# Nanobody substitutions at a helical surface of PqqD

A threonine at the start of a helix marked the middle of the binding site, between a short strand and a patch of hydrophobic helical side chains. The target was coenzyme PQQ synthesis protein D (PqqD) from Zhihengliuella, and the binder was a nanobody (VHH). All structures were modelled, and the direction of each change in binding came from computation, without experimental confirmation.

Target sequence: MTAAAMERRTVWSRSENVAEVPSPDEGRYAVLPLGPGQEVPLILAGTGAAVWEEVAAGGTTEALVERLAARYDVAPEAIFGQVCAFLDELAGRHLISGVSHND

Starting nanobody: EVQLQESGGGLVQAGGSLRLSCAASGRTSSILISGWFRQAPGKEREFVAEISRRGGNTYYADSVKGRFTISRDNAKNTVYLQMNSLKPEDTAVYYCAADDGFGFSYEYWGQGTQVTVSS

Predicted starting complex, target first:
Amino acid sequence: MTAAAMERRTVWSRSENVAEVPSPDEGRYAVLPLGPGQEVPLILAGTGAAVWEEVAAGGTTEALVERLAARYDVAPEAIFGQVCAFLDELAGRHLISGVSHND
Amino acid sequence: EVQLQESGGGLVQAGGSLRLSCAASGRTSSILISGWFRQAPGKEREFVAEISRRGGNTYYADSVKGRFTISRDNAKNTVYLQMNSLKPEDTAVYYCAADDGFGFSYEYWGQGTQVTVSS
């Protein structure tokens, strides 16, 4: 598992080419990537909704993982790989973007 | 793996109450969120309620707020749904679900328990 999300300093944000449609329930999001290949809204619920919320708050992979770990009262290391895999999936669907730095 | 088993469904008069239970077994320590969904005949499965592993965060569908309460007993690996002021429109199969990883939806599901509310 080696992707941009695995770099702890990658900075994440929601893509500007995504529509968020109203959801009838709190903590649930229906999101629609805009552009070629778009088909149906994707539903983010549970831990996936939490990731979507934290990406809106912004920050690095490390910061997102730390906030999610605090939310669920788990060690950041216990969820790091899973969170990174999901960030890469969201990015592959053009729902979020990551910016890496060569400082 | 995680296995989930619901119980406590049945027939109840409108205005009545039921308490559903969802017993979890297997790798239960990996569960981050537990929840309840329901599906009425001919309808899509809809969210009812969810609770975090430590019980501090709960969310409810607007249609059940104030009437249903989700809770958990971690010593028993069991999640409960207390359903009060039941209405005929609450009639559905109720499913327990668990989320142990970061993805679009819950990973584990029970087989469901029928709740029927008569007028």

Residues were numbered sequentially along each chain, without an antibody numbering scheme. In the starting model, the binder's Leu32 and Ile33 in CDR1 and Asp99 in CDR3 met that threonine, the target's Thr47. Further along CDR3, Phe102 lay against the target's helices, and Phe104 reached its Leu42, Leu44, Phe86, Glu89, Leu90 and Arg93. In CDR2, Arg54 formed a salt bridge with the target's Asp73. Each mutant was built from, and compared with, the best design up to that point, called the incumbent.

## Mutant 1: F102Y

F102Y, in CDR3, was predicted to be harmless, and the starting design remained the incumbent. The phenylalanine had packed against the target's Thr47, Val51, Leu68, Tyr72, Ile79, Gln82, Val83 and Phe86. Tyrosine kept only Gln82, to which it also hydrogen-bonded, and the binder's Gly101 and Gly103 lost their backbone bonds to the target. A hydroxyl may fit poorly among these largely nonpolar residues, but the contacts did not explain why so much loss left the ranking unchanged.

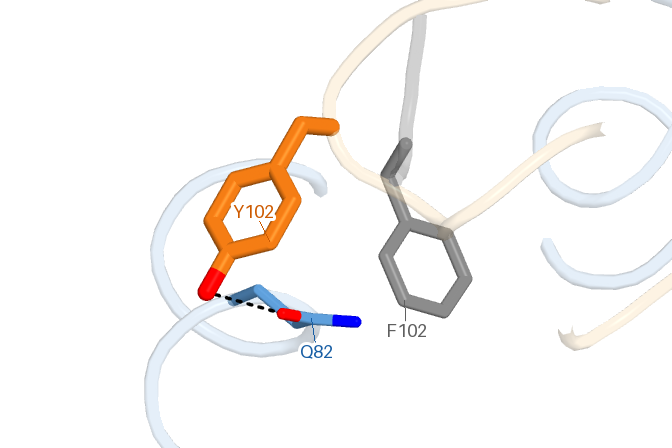
F102Y near the target's Gln82, with the old binder laid onto the new pose, the old side chain gray, the new one orange and target residues blue. In every panel, a dashed line is a polar contact in that particular model; the discussion ignores those that don't recur across predictions.

## Mutant 2: I33R

The CDR1 substitution I33R ranked worse and was dropped. Isoleucine had rested on the target's Gly46, Thr47 and Tyr72, whereas the arginine mutant could not be placed with confidence. A long, charged side chain was probably a poor match for a spot that a compact hydrocarbon had filled.

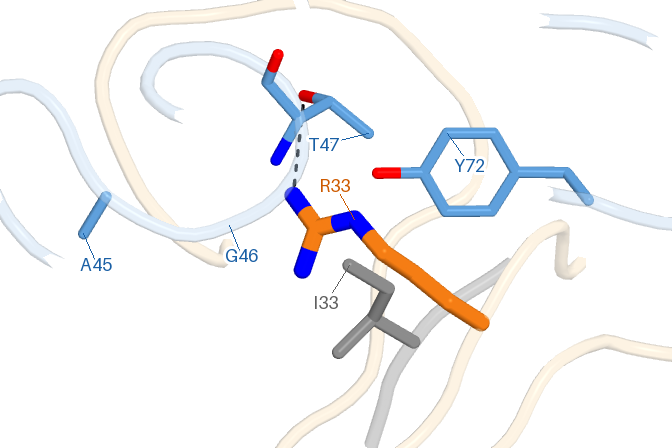
I33R with the target's Ala45, Gly46, Thr47 and Tyr72.

## Mutant 3: E50Y

E50Y, in CDR2, was predicted to be very harmful and was discarded. The glutamate had only grazed the target's Gly46, yet replacing it left no reliable model of the complex. The ring may have been too bulky or the charge may have mattered; the contacts did not settle this.

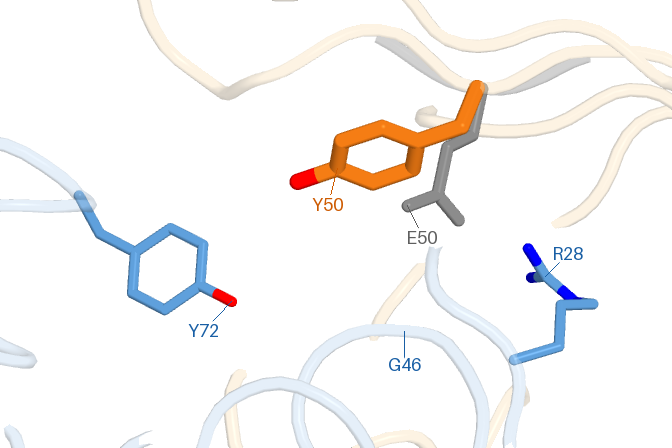
E50Y laid onto the earlier design's pose, with the target's Arg28, Gly46 and Tyr72.

## Mutant 4: L32I

With L32I in CDR1, predicted affinity was higher, and this mutant became the incumbent. Both isomers packed against the target's Thr47 and Tyr72. Elsewhere, the binder's Asp100 and Phe47 gained backbone hydrogen bonds to the target's Gln82 and Asp25, respectively, and its Tyr59 met the target's Arg28, although Phe102 lost touch with the target's Phe86. Branching nearer the backbone may have seated the loops better while preserving the hydrophobic contact.

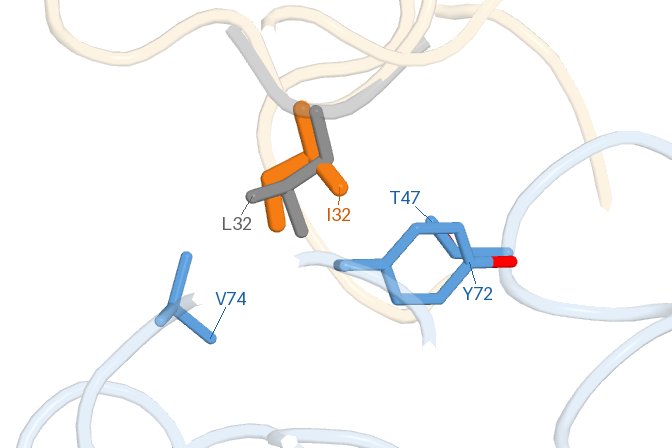
L32I beside the target's Thr47, Tyr72 and Val74.

## Mutant 5: G56N

The G56N mutant was expected to be a weaker binder and was not kept. The CDR2 glycine had made no consistent contact, and asparagine merely brushed the target's Arg71 and Asp73. Meanwhile, the binder's Phe47 lost its backbone bond to the target's Asp25, and its Tyr59 left the target's Arg28. The new amide apparently offered too little to offset these losses.

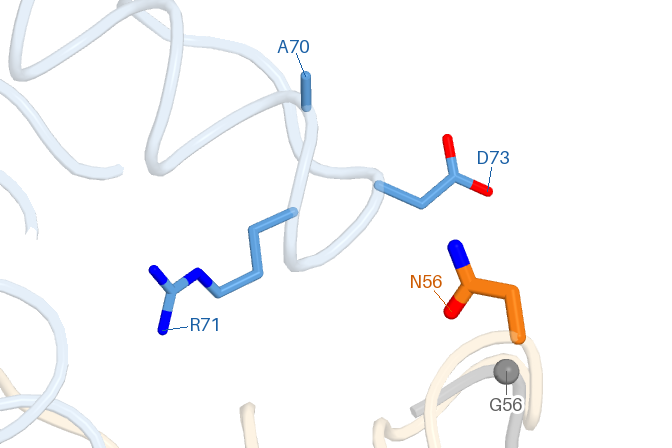
G56N near the target's Ala70, Arg71 and Asp73.

## Mutant 6: G103P

G103P, in CDR3, ranked far worse, so the incumbent stood. The glycine had formed a backbone-to-backbone hydrogen bond with the target's Gly48, while proline held no stable contact. The binder's Asp100 also lost its bond to the target's Gln82, and Phe104 exchanged the target's Leu44 for Gly48. Proline lacks an amide hydrogen and restricts the backbone, either of which could have disrupted this part of the loop.

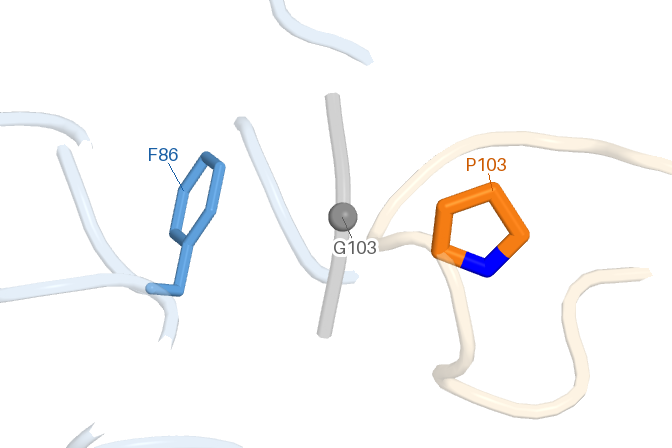
G103P with the target's Phe86.

## Mutant 7: Y106W

The Y106W mutant was predicted to bind more tightly and took over as the incumbent, carrying L32I with it. Like tyrosine, the CDR3 tryptophan lay on the target's Ala45 and Gly46, and its broader ring plausibly covered these small residues better. The binder's Gly101 gained a backbone bond to the target's Gln82. The improvement came despite lost contacts with the target's Asp25 and Arg28, including a salt bridge from the binder's Glu50 to the latter.

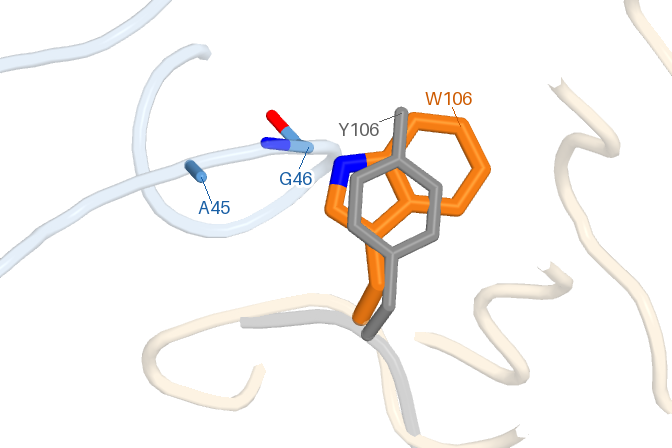
Y106W against the target's Ala45 and Gly46.

## Mutant 8: S105D

S105D, in CDR3, left predicted affinity essentially unchanged and was not adopted. Serine had lightly touched the target's Ala45, and aspartate was similarly marginal against Ile43 and Ala45, though the binder's Gly101 lost its bond to the target's Gln82. The position seemed peripheral enough to tolerate a charge.

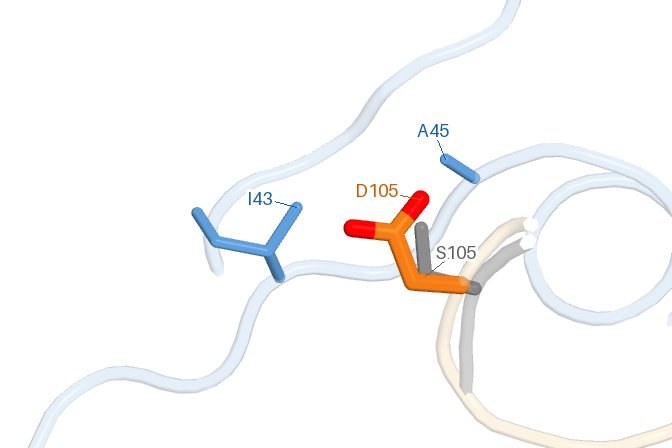
S105D near the target's Ile43 and Ala45.

## Mutant 9: F102R, G103L and S105D

Together, the CDR3 substitutions F102R, G103L and S105D were predicted to be very harmful and were rejected. Arginine gave up the phenylalanine's hydrophobic contacts and only skimmed the target's Gln82, leucine lost the backbone bond to the target's Gly48, and aspartate remained marginal. The binder shifted, breaking the salt bridge between its Arg54 and the target's Asp73. Because S105D alone had been neutral, suspicion fell on the other two substitutions, whose effects could not be separated.

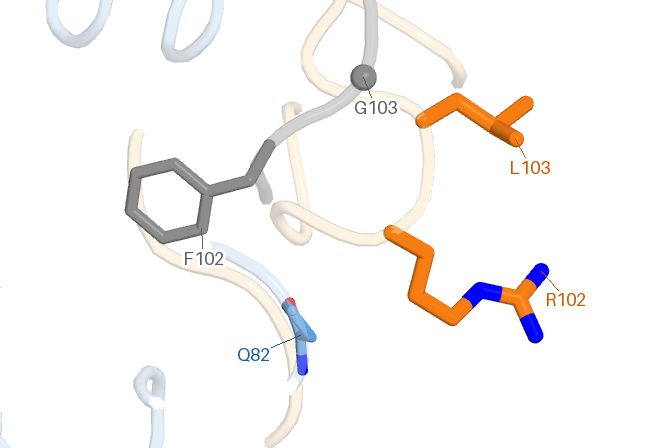
F102R and G103L near the target's Gln82, with the old binder laid onto the new pose.

## Mutant 10: G56N

Added to the incumbent containing Trp106, G56N ranked worse and was set aside. Where glycine had no regular partner, asparagine made only glancing contact with the target's Arg71. The binder's Gly101 lost its bond to the target's Gln82, and its Glu44 approached the target's like-charged Glu26. These distant changes may have contributed, since little happened at the substituted position.

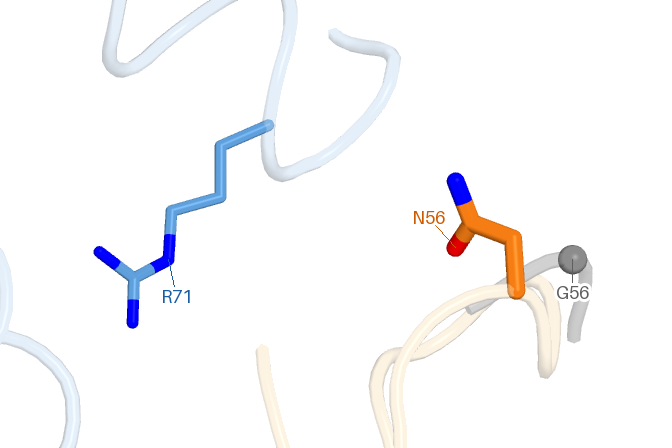
G56N with the target's Arg71.

## Mutant 11: I33D

I33D was predicted to be harmless, but it did not displace the incumbent. Aspartate retained the isoleucine's contact with the target's Tyr72 while losing Gly46 and Thr47. The binder's Ile32 also left the target's Thr47, and Asp99 lost its hydrogen bonds there. In possible compensation, the binder's Arg54 and Gly56 gained hydrogen bonds to the target's Asp73, and Asn57 gained one to the backbone of the target's Ala70.

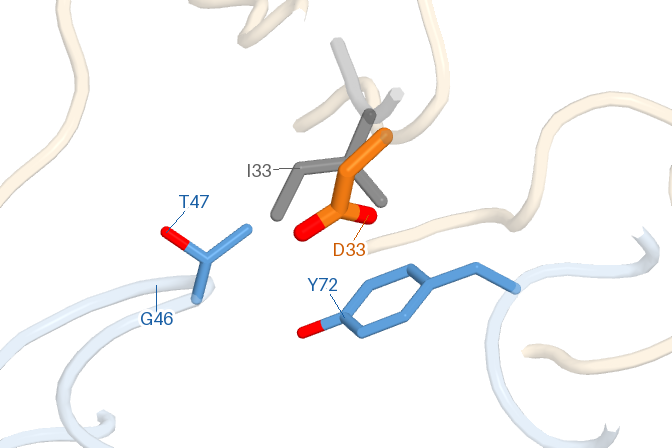
I33D with the target's Gly46, Thr47 and Tyr72.

## Mutant 12: S52N, D100N and F102L

The mutant combining S52N in CDR2 with D100N and F102L in CDR3 was expected to be a much weaker binder and was discarded. Previously, Ser52 had grazed the target's Tyr72, the Asp100 backbone had bonded to its Gln82, and Phe102 had packed among its helices. No dependable pose emerged afterward. Leucine may have been too small to stand in for the ring, but no substitution was isolated.

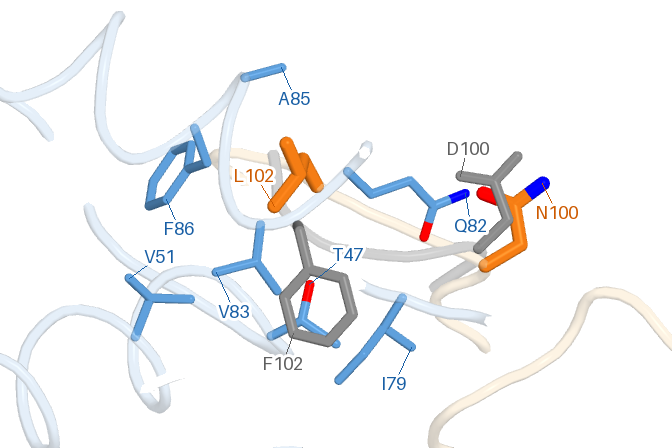
F102L and D100N with the target's Thr47, Val51, Ile79, Gln82, Val83, Ala85 and Phe86.

## Mutant 13: D100W, F102P and W106L

D100W, F102P and W106L together ranked far worse and were not retained. The original CDR3 residues had supplied a backbone bond to the target's Gln82, packing against its helices and cover for its Ala45 and Gly46, respectively. The mutant's placement was uncertain. Removing both contacting rings while adding bulk and rigidity to the loop offered several possible causes, which could not be told apart.

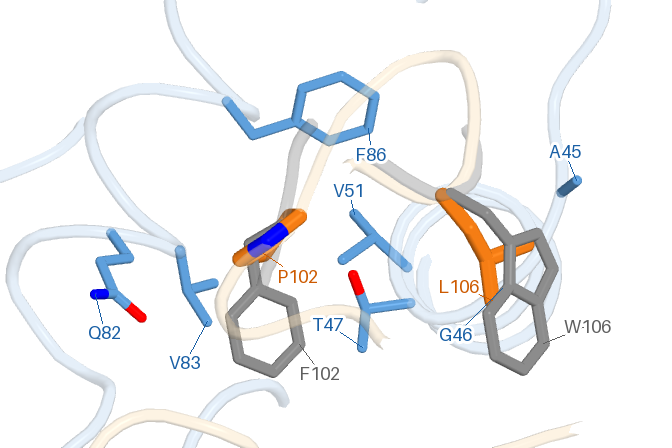
F102P and W106L with the target's Ala45, Gly46, Thr47, Val51, Gln82, Val83 and Phe86.

## Mutant 14: W106Q

Predicted affinity was much lower with W106Q, so tryptophan stayed. Glutamine did not maintain the ring's contact with the target's Ala45 and Gly46. The binder's Ile33 also came away from the target's Gly46 and Thr47, and Asp100 lost its bond to the target's Gln82. Taken with Y106W, this suggested that a broad aromatic face suited the surface better than a flexible polar chain.

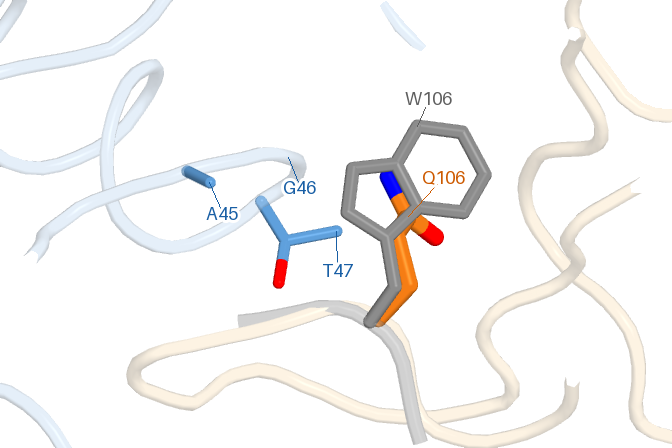
W106Q with the target's Ala45, Gly46 and Thr47.

## Mutant 15: R54Y, Y59V and F102Y

The combination of R54Y and Y59V in CDR2 with F102Y in CDR3 was predicted to bind far more weakly and was dropped. Tyr54 could not replace the arginine's salt bridge and scarcely reached the target's Asp73, while neither residue at binder position 59 made lasting contact. Tyr102 again packed only against the target's Gln82, and Gly103 lost its bond to the target's Gly48. F102Y alone had been neutral in the starting design, so the CDR2 changes or their combination with it may have been responsible.

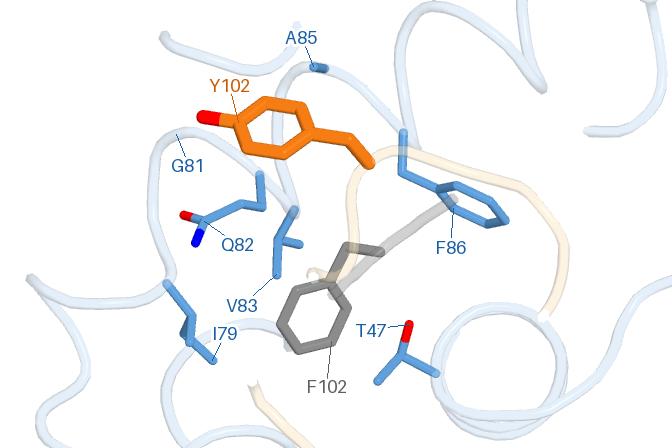
F102Y with the target's Thr47, Ile79, Gly81, Gln82, Val83, Ala85 and Phe86.

## Mutant 16: R54A, N57Q and S105V

R54A and N57Q in CDR2, with S105V in CDR3, were predicted to be strongly harmful and were not kept. Ala54 still touched the target's Asp73 but could not pair with its charge. Gln57 packed on the target's Arg71, losing the asparagine's hydrogen bond to that residue's backbone, and Val105 lost the serine's faint contact with the target's Ala45. The missing polar interactions of CDR2 were a plausible cause, although neither was tested alone.

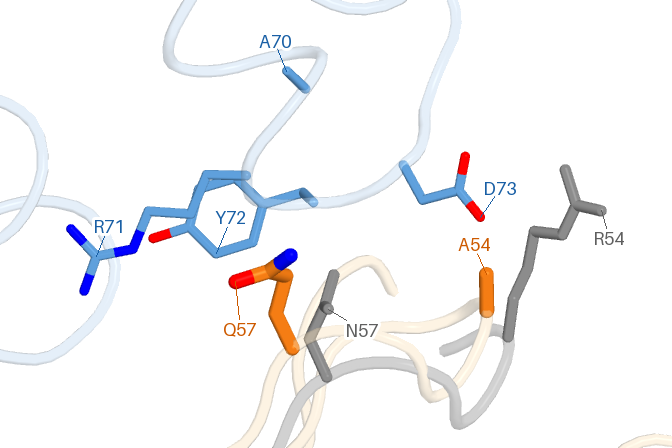
N57Q and R54A with the target's Ala70, Arg71, Tyr72 and Asp73.

## Mutant 17: D100E, G103D and S105D

The CDR3 mutant with D100E, G103D and S105D was expected to be a stronger binder and became the incumbent. Glu100 preserved the backbone bond to the target's Gln82, Asp103 preserved the one to its Gly48, and Asp105 only brushed its Ile43 and Ala45. Like-charge approaches to the target's Asp25 and Glu26 were reshuffled, with the binder's Glu46 moving away from Glu26. The contacts did not clearly explain the gain, and no single substitution could be credited, but position 103 evidently did not require glycine.

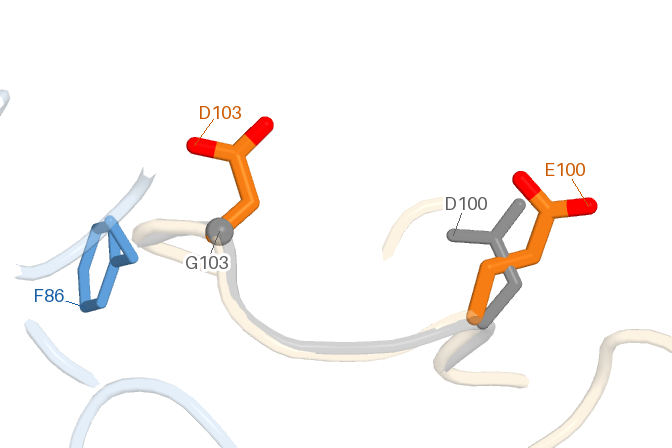
G103D and D100E with the target's Phe86.

## Mutant 18: I33D

In this more acidic incumbent, I33D was predicted to bind more weakly and was rejected. As before, aspartate kept the target's Tyr72 but lost Gly46 and Thr47. This time the binder's Glu100 and Gly101 lost their bonds to the target's Gln82, and the CDR2 bonds to the target's Asp73 seen in mutant 11 were not gained. The cost of losing isoleucine thus appeared to depend on whether other contacts compensated.

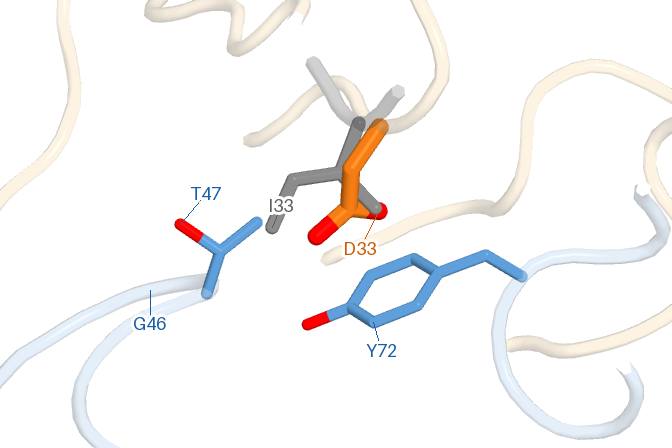
I33D beside the target's Gly46, Thr47 and Tyr72.

## Mutant 19: G56N

Here G56N ranked about level with the incumbent, which was retained. Unlike glycine, asparagine packed against the target's Asp73 and hydrogen-bonded to it. The binder's Phe47 gained contact with the target's Glu26, while Glu46 replaced Asp62 as the binder's acidic residue near that glutamate. Even a direct hydrogen bond brought no predicted advantage, perhaps because a bond at the edge of an interface competes with water.

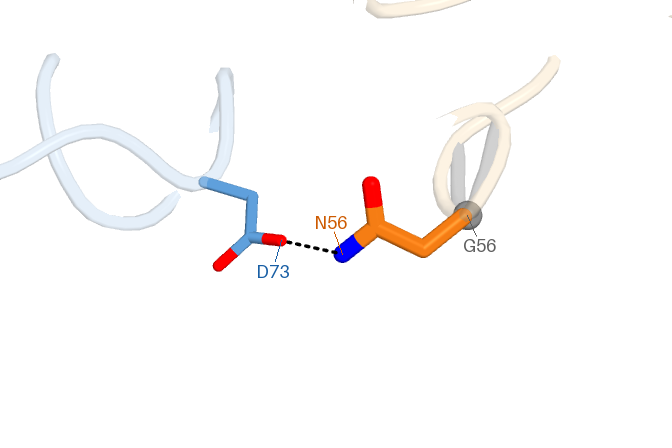
G56N with the target's Asp73.

## The final design

The best design overall was mutant 17, which carried L32I, D100E, G103D, S105D and Y106W. It ranked far better than the starting nanobody, and its interface was modelled with confidence.

Final nanobody: EVQLQESGGGLVQAGGSLRLSCAASGRTSSIIISGWFRQAPGKEREFVAEISRRGGNTYYADSVKGRFTISRDNAKNTVYLQMNSLKPEDTAVYYCAADEGFDFDWEYWGQGTQVTVSS

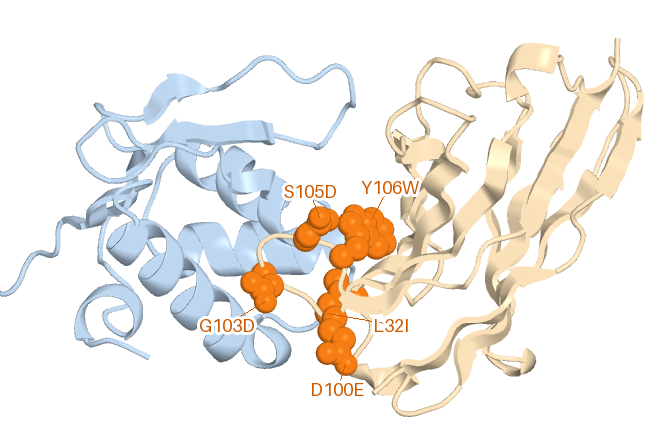
The final complex, with the target pale blue, the binder pale orange and the side chains that differ from the start as orange spheres.

## What the predictions favored

The predictions favored an aromatic CDR3. The binder's Phe102 packed among the target's Thr47, Val51, Leu68, Tyr72, Ile79, Gln82 and Val83; tyrosine was tolerated there alone, but no replacement improved on it. Phe104, never substituted, covered the target's Leu44, Phe86, Glu89, Leu90 and Arg93. Over the target's Ala45 and Gly46, binder position 106 did best with tryptophan and far worse with glutamine.

Backbone hydrogen bonds accompanied this packing, from binder positions 100 and 101 to the target's Gln82, 102 to Thr47, 103 to Gly48 and 104 to Ala45. Acidic side chains at 100, 103 and 105 were compatible with that arrangement. Around the target's Thr47 and Tyr72, the models favored isoleucine at binder positions 32 and 33, with the unchanged Asp99 bonding to the threonine. In CDR2, they supported keeping Arg54 against the target's Asp73 and Asn57 against the backbone of its Arg71, though both were changed only in combinations.

The predictions argued against proline at binder position 103, tyrosine at 50 and non-aromatic residues at 102, the last also tested only in combinations. A charge at 33 or an asparagine at 56 was at best neutral and more often predicted to weaken binding.